The nanobody covers one face of a helix on a bacterial YgiT-type zinc finger, along with the neighbouring strands and loops, a surface of mixed hydrophobic and charged side chains.

Target sequence: MIRHCNICKTGELKPGLTHVTLNRKSAIIIIKDVPAEICDNCGEFYLDEPRTEAVLAIAENASRSGSEVEIKRFQAA

Starting nanobody: QLQLVESGGGLVQAGGSMRLSCAASRNIEFLLMGWHRQAPGKQRELVAKIQDDGTDYADSVKGRFTISRDNTKNTVYLQMNSLKVEDTAVYYCAAGLSDGNILYWGQGTQVTVSS

Predicted complex (target, then binder):
Amino acid sequence: MIRHCNICKTGELKPGLTHVTLNRKSAIIIIKDVPAEICDNCGEFYLDEPRTEAVLAIAENASRSGSEVEIKRFQAA
Amino acid sequence: QLQLVESGGGLVQAGGSMRLSCAASRNIEFLLMGWHRQAPGKQRELVAKIQDDGTDYADSVKGRFTISRDNTKNTVYLQMNSLKVEDTAVYYCAAGLSDGNILYWGQGTQVTVSS
Repeated sequence: MIRHCNICKTGELKPGLTHVTLNRKSAIIIIKDVPAEICDNCGEFYLDEPRTEAVLAIAENASRSGSEVEIKRFQAA
Repeated sequence: QLQLVESGGGLVQAGGSMRLSCAASRNIEFLLMGWHRQAPGKQRELVAKIQDDGTDYADSVKGRFTISRDNTKNTVYLQMNSLKVEDTAVYYCAAGLSDGNILYWGQGTQVTVSS
């Protein structure tokens, strides 16, 4: 089944890898190579629930380190 | 898994005020949080959203509703002032990484505005 992008309403969602940038006021966390569905028209990415939970866990752990910028690679177990 | 629980709904007279709360089961500081509503016979619509300190509102509620959050309590609020009968709906708390990527929804809380 073809899934269409919720943002542009035109593109089709295709599997790929994306980097996810998570911000808080004092820190930027970039998580590379996250499996996602990506709109082939506008580039919006979509994560399933397990990937979203993993991304959030990585970001929370990184924010505890006190660094202002961290770049992490996503590691699916 | 992130769980969202809304509270604060009920019956209120037109012109009145009400505050909704959404308690999250984990840290929400990296998430886009929002309130949506669905009136009988209508589609669910965005009411307000907050990501970092940025907020945005539906035109129908601008100047009357205020979204805010307390990251230390993992809670999002919707302060609703100058309520109108047309604000009657079930209000849902929502969370995700972006506007197009909303993955978590609460069960909803009923707000009924009587004339």

Every structure here is computed, and every statement about binding is a prediction from the modelled interface, not a measurement. Numbering is sequential along each chain and follows no antibody scheme.

At the start, CDR1 sets F30 between target L22, I29 and A59, while its R26 and E29 form salt bridges. CDR2 touches target K25. CDR3 reaches from target N6 and E44 to the helix at E49, T52 and E53. This sequence is the current lead.

The first design, S98->I/Y104->R in CDR3, is predicted to weaken binding. In the current lead, S98 hydrogen-bonds to target E44, and Y104 lies on target E49 and T52 while bonding to E53. The variant cannot be placed reliably, so its contacts are unknown. Losing either the serine hydroxyl or the aromatic ring could be responsible.

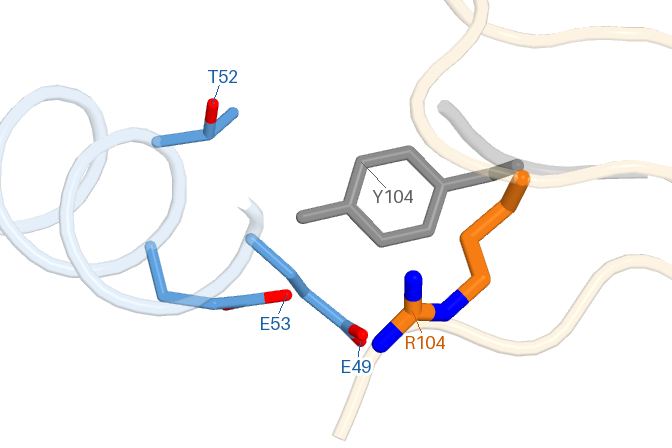
Y104->R, laid onto the earlier pose, with the old side chain gray, the new one orange and target E49, T52 and E53 blue. The close-ups each come from a single predicted structure, whose polar contacts are dashed; the text counts only contacts that most of the models share.

With F30->W/G100->N/L103->V, computed binding goes up. The larger CDR1 ring occupies the same site, reaching target S63 in place of E60. In CDR3, N100 trades glycine's backbone bond to target N6 for packing on I7 and Y46 and a hydrogen bond to E44, and V103 adds target E49 to its T52 contact. Binder N101 also gains a bond to the target L47 backbone. Any of these may help, and all three changes enter the current lead.

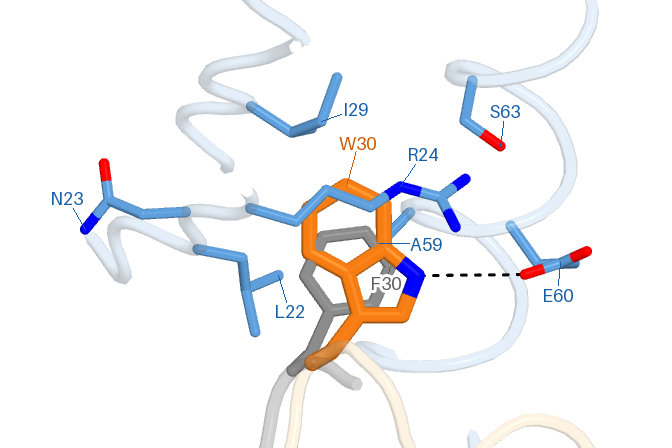
F30->W among target L22, R24, I29, A59 and S63.

The modelled interaction gets weaker with W30->L/N100->R/V103->L. L30 no longer reaches target L22 or I29, and L103 loses target E49. R100 makes a salt bridge with target E44 but leaves I7 and Y46. The new charge pair apparently cannot repay the lost packing.

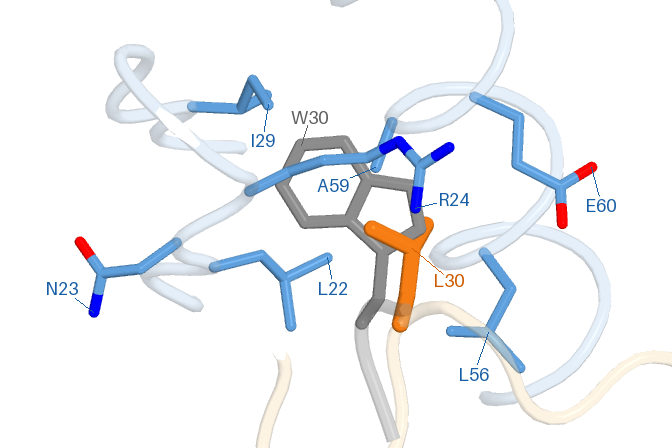
W30->L beside target L22, R24, I29 and A59.

R26->K/L31->V/Y104->A is predicted to weaken binding. All three original side chains rest on target L56, and R26 and Y104 also make polar contacts with target E53. Shorter replacements may leave the helix poorly covered, though there is no dependable model of the complex to check.

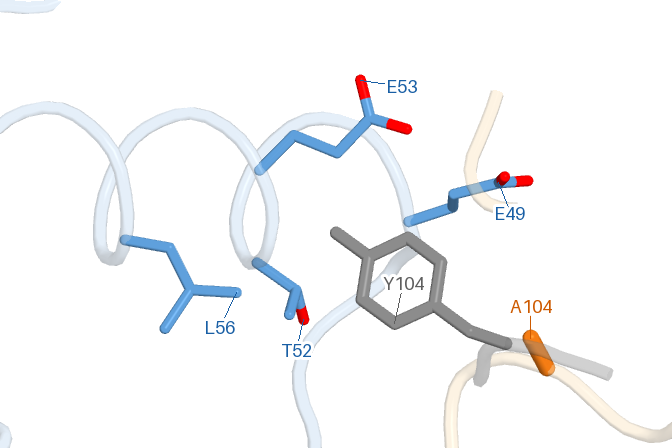
Y104->A with target E49, T52, E53 and L56.

Computed binding goes down for R26->K/W30->H/V103->T. Its position on the target is also uncertain. Histidine is smaller and more polar than the tryptophan against target L22 and I29, and threonine puts a hydroxyl where valine meets target E49 and T52, so poorer packing is plausible.

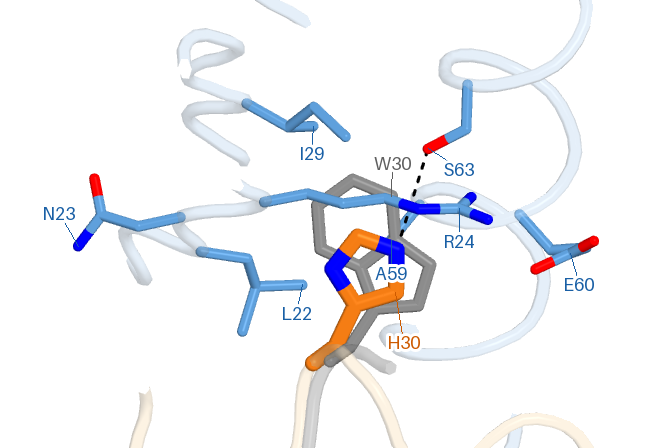
W30->H near target L22, I29, A59 and S63.

Q51->D/S98->N, in CDR2 and CDR3, is predicted to strengthen binding. Direct contacts explain little: neither old residue has a steady partner in the current lead, D51 has none either, and N98 only grazes target F45. The benefit may be indirect, as binder D52 gains a hydrogen bond to the target K25 backbone and binder L97 reaches target V55. Both changes are carried forward.

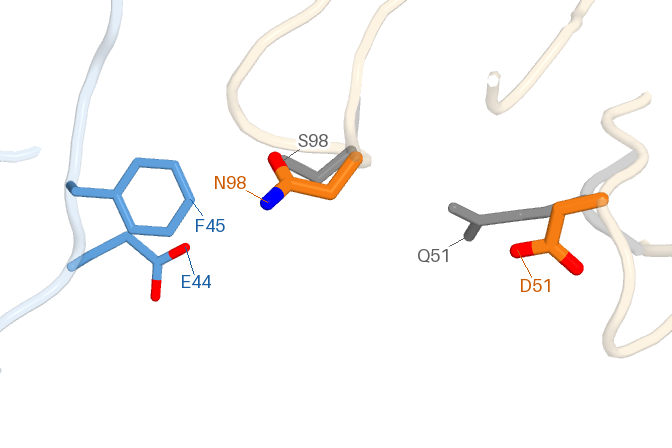
S98->N and Q51->D, shown with target E44 and F45.

For N100->K/Y104->K, the modelled interaction gets weaker. Lysines might seem suited to these acidic surroundings, yet K100 only brushes target I7 and E44, and K104 hardly meets target E49. The hydrogen bonds to target E44 and E53 disappear along with the ring's packing, suggesting that opposite charge is no substitute for fit.

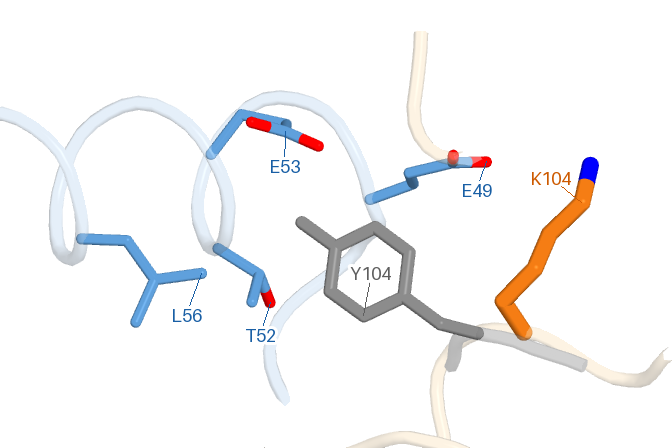
Y104->K beside target E49, T52, E53 and L56.

E29->D/N101->V/Y104->F lowers computed binding. D29 gains a salt bridge with target R24. However, V101 merely packs on target F45 and L47, whose backbone the asparagine bonds to, and F104 lacks the hydroxyl to bond with target E53. The lost hydrogen bonds probably outweigh the gain.

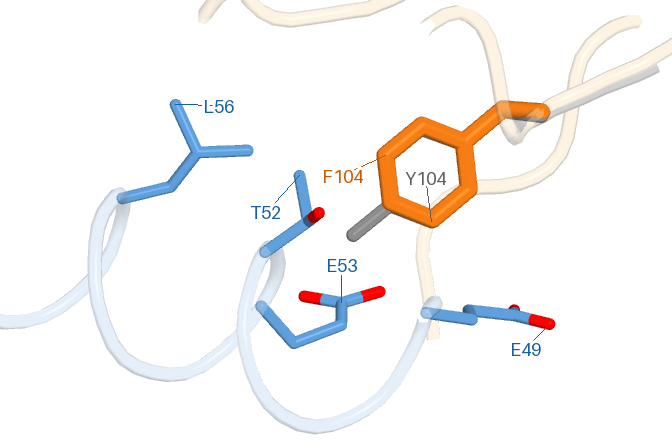
Y104->F with target E49, T52, E53 and L56.

The design L31->R/N98->D/Y104->F is predicted to weaken binding. R31 stays on target L56, and D98 remains marginal at target F45. F104 again loses the bonds to target E53, this time leaving T52 as well as L56, and binder R26 loses its salt bridge. The repeat hints that the tyrosine hydroxyl matters, without isolating it.

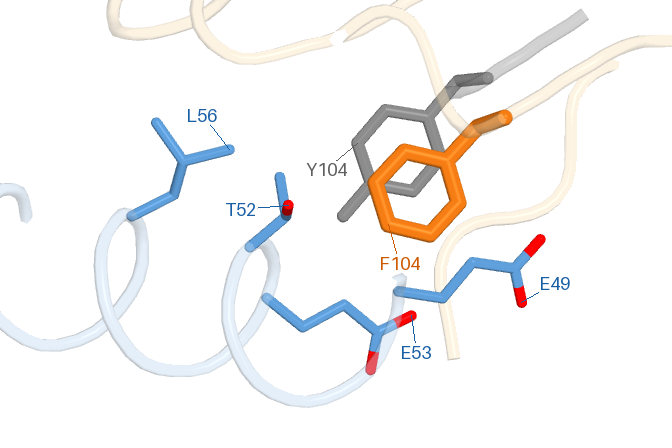
Y104->F against target E49, T52, E53 and L56.

With G54->D/L97->V/D99->E, the modelled interaction gets much stronger. Neither D54 in CDR2 nor E99 in CDR3 holds a steady contact. The shorter V97 packs on target L22, whereas leucine lies on the helix at T52, V55 and L56. Elsewhere, binder D51 and D53 form salt bridges with target R24 and K25 respectively, and the binder L31 backbone bonds to R24. The nanobody seems to settle against this basic patch, though which change drives that is unclear. This becomes the current lead.

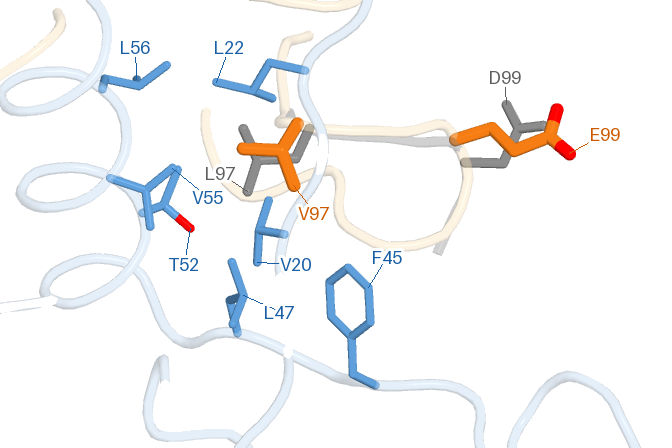
L97->V and D99->E with target L22, F45, T52, V55 and L56.

Computed binding drops sharply with W30->F/D51->H. Phenylalanine keeps most of the tryptophan's packing, but H51 loses the salt bridge to target R24, and the backbone bonds from binder residues 29 to 31 to that arginine vanish. Binder E29 pairs with it instead, apparently a poor exchange.

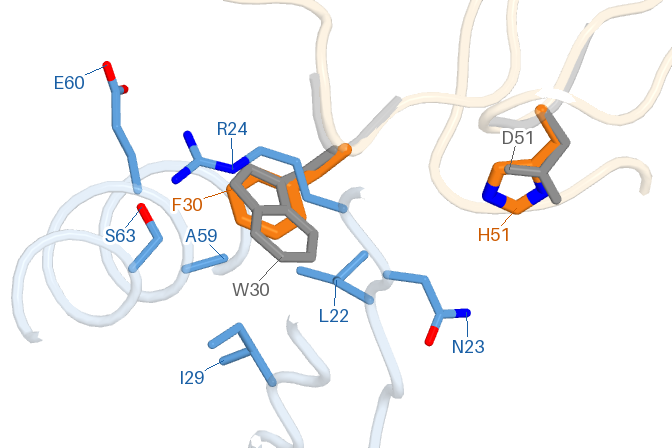
W30->F and D51->H around target L22, R24, I29 and A59.

N100->G/Y104->L is predicted to weaken binding greatly. Glycine recovers its backbone bond to target N6 but has no side chain for I7 and E44. L104 only skims target E49 and cannot replace the tyrosine's hydrogen bonds. CDR3 thus appears to loosen at two separate sites.

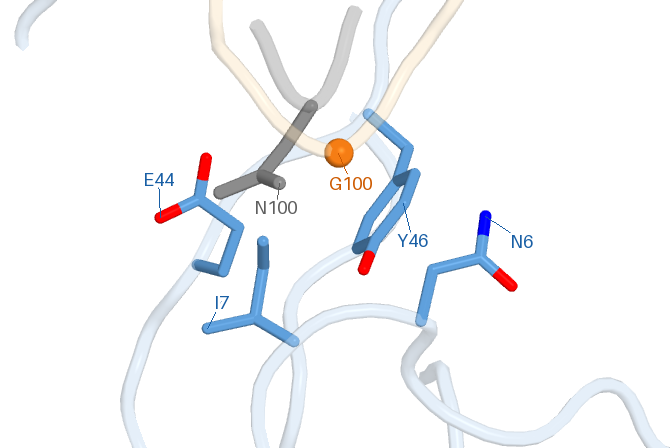
N100->G near target N6, I7, E44 and Y46.

Under R26->I/D51->N/Y104->I, the modelled interaction gets far weaker. Binder position 26 is peripheral both before and after. N51 reduces the salt bridge with target R24 to a neutral hydrogen bond, and I104 gives up nearly all the tyrosine's contact with the helix, making these the likelier causes.

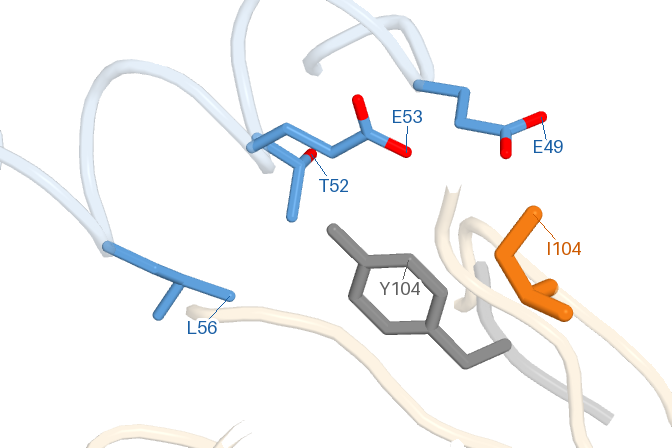
Y104->I beside target E49, T52, E53 and L56.

D52->E/N98->L sends computed binding down. Locally it looks favorable: E52 keeps the bond to the target K25 backbone, and L98 packs on target F45 and L47. But binder W30 loses its backbone bond to target R24 and its contact with S63, so the new side chains may displace CDR1.

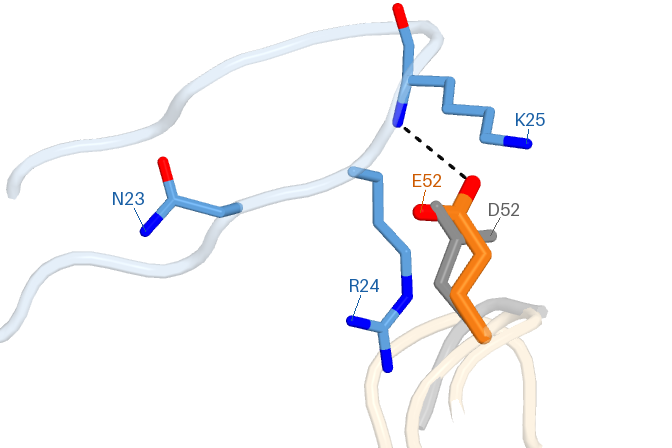
D52->E with target N23, R24 and K25.

D52->N/V97->A/V103->Y is predicted to weaken binding by a wide margin. No trustworthy arrangement of the complex emerges. The changes remove a charge beside target R24, trim the side chain on target L22 and add bulk at target T52, and any of these could be costly.

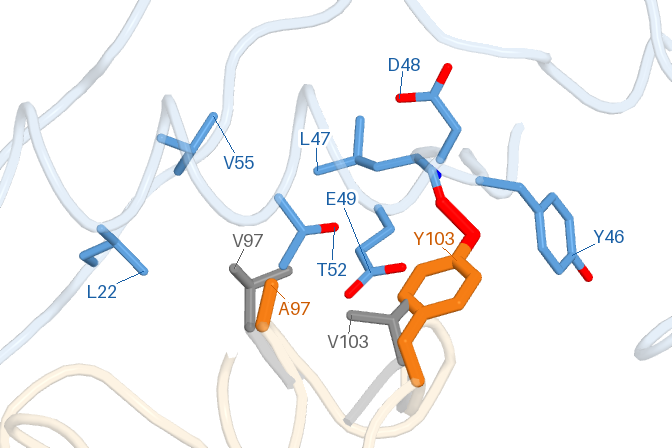
V103->Y and V97->A with target L22, L47, E49 and T52.

For D52->S/D53->S/N100->D, computed binding goes down steeply. The serines lose the backbone bond and salt bridge to target K25. D100 still packs on target I7 and E44, but sets a negative charge next to that glutamate, where asparagine can donate a hydrogen bond. Lost attraction and new repulsion probably both contribute.

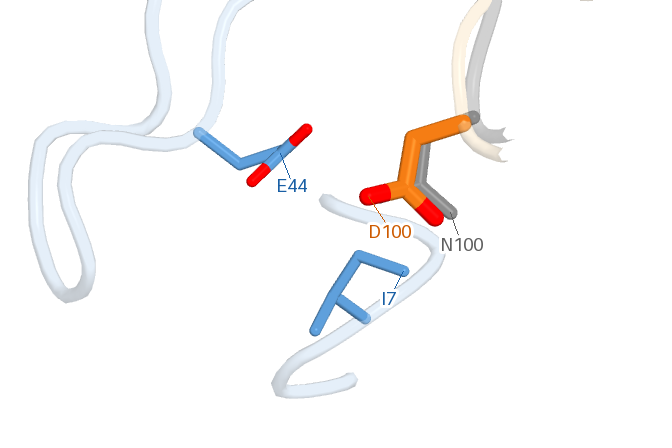
N100->D next to target I7 and E44.

The modelled interaction gets much weaker with L31->I/D52->L/D53->N. I31 keeps target L56 but loses the backbone bond to R24. L52 packs on target N23 and R24 without bonding to K25, and N53 has no lasting partner. Nonpolar contact seems unable to stand in for the CDR2 acids.

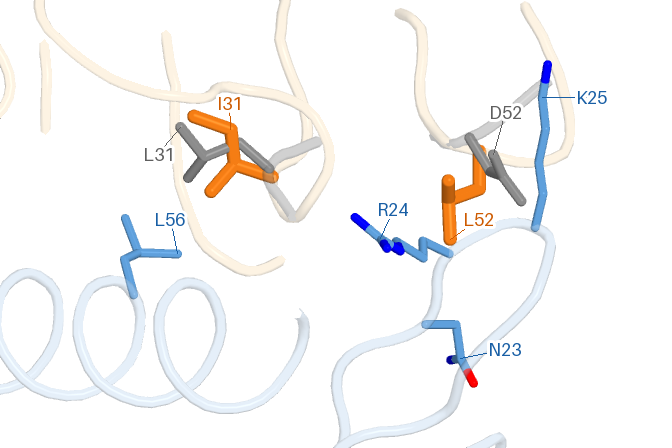
D52->L and L31->I with target N23, R24, K25 and L56.

W30->Y/D51->T/D52->L cuts computed binding heavily. Y30 hydrogen-bonds to target R24 but no longer covers A27, I29 or S63. T51 and L52 give up the polar links to target R24 and K25, and even unchanged binder D53 loses its salt bridge. Reduced packing and charge pairing likely share the blame.

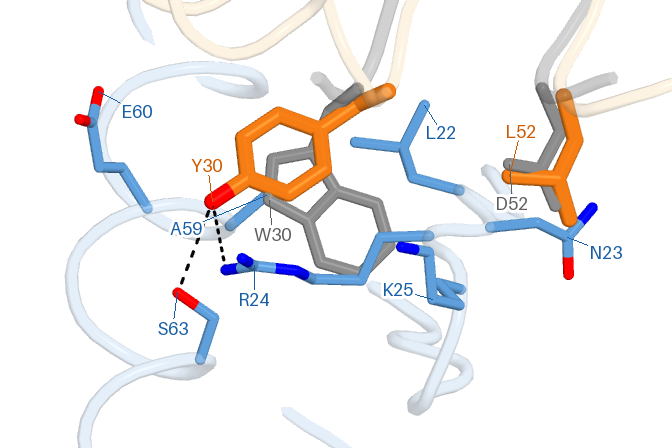
W30->Y and D52->L among target L22, R24, K25 and A59.

The best design overall carries F30->W/Q51->D/G54->D/L97->V/S98->N/D99->E/G100->N/L103->V. It is predicted to bind far more strongly than the start, and its interface is modelled with confidence.

Final nanobody: QLQLVESGGGLVQAGGSMRLSCAASRNIEWLLMGWHRQAPGKQRELVAKIDDDDTDYADSVKGRFTISRDNTKNTVYLQMNSLKVEDTAVYYCAAGVNENNIVYWGQGTQVTVSS

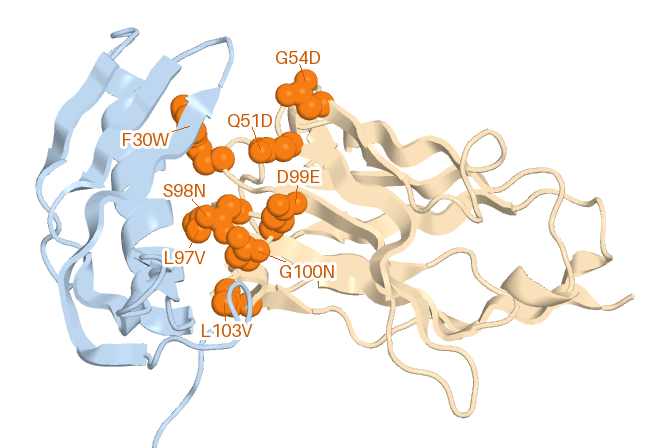
The whole final complex, with the target pale blue, the binder pale orange and side chains that differ from the start as orange spheres.

Because every design combines changes, preferences at single positions are inferences. The predictions favor a binder that surrounds target R24 and K25, using aspartates at CDR2 positions 51 to 53 and backbone hydrogen bonds from CDR1 residues 29 to 31. Beside that patch, they favor a large aromatic W30 against target L22, I29 and A59, with L31 on target L56 and compact valines at 97 and 103 on target L22 and T52 respectively.

In CDR3, they also favor neutral side chains that hydrogen-bond: N100 for target E44, N101 for the backbone of target F45 and L47, and Y104, which lies along the helix and bonds to target E53. Binder D54, N98 and E99 arrive in improved designs but have no clear direct role. The predictions argue against removing the acids at 51 to 53, shrinking W30, putting either charge at position 100, or replacing Y104, even with phenylalanine.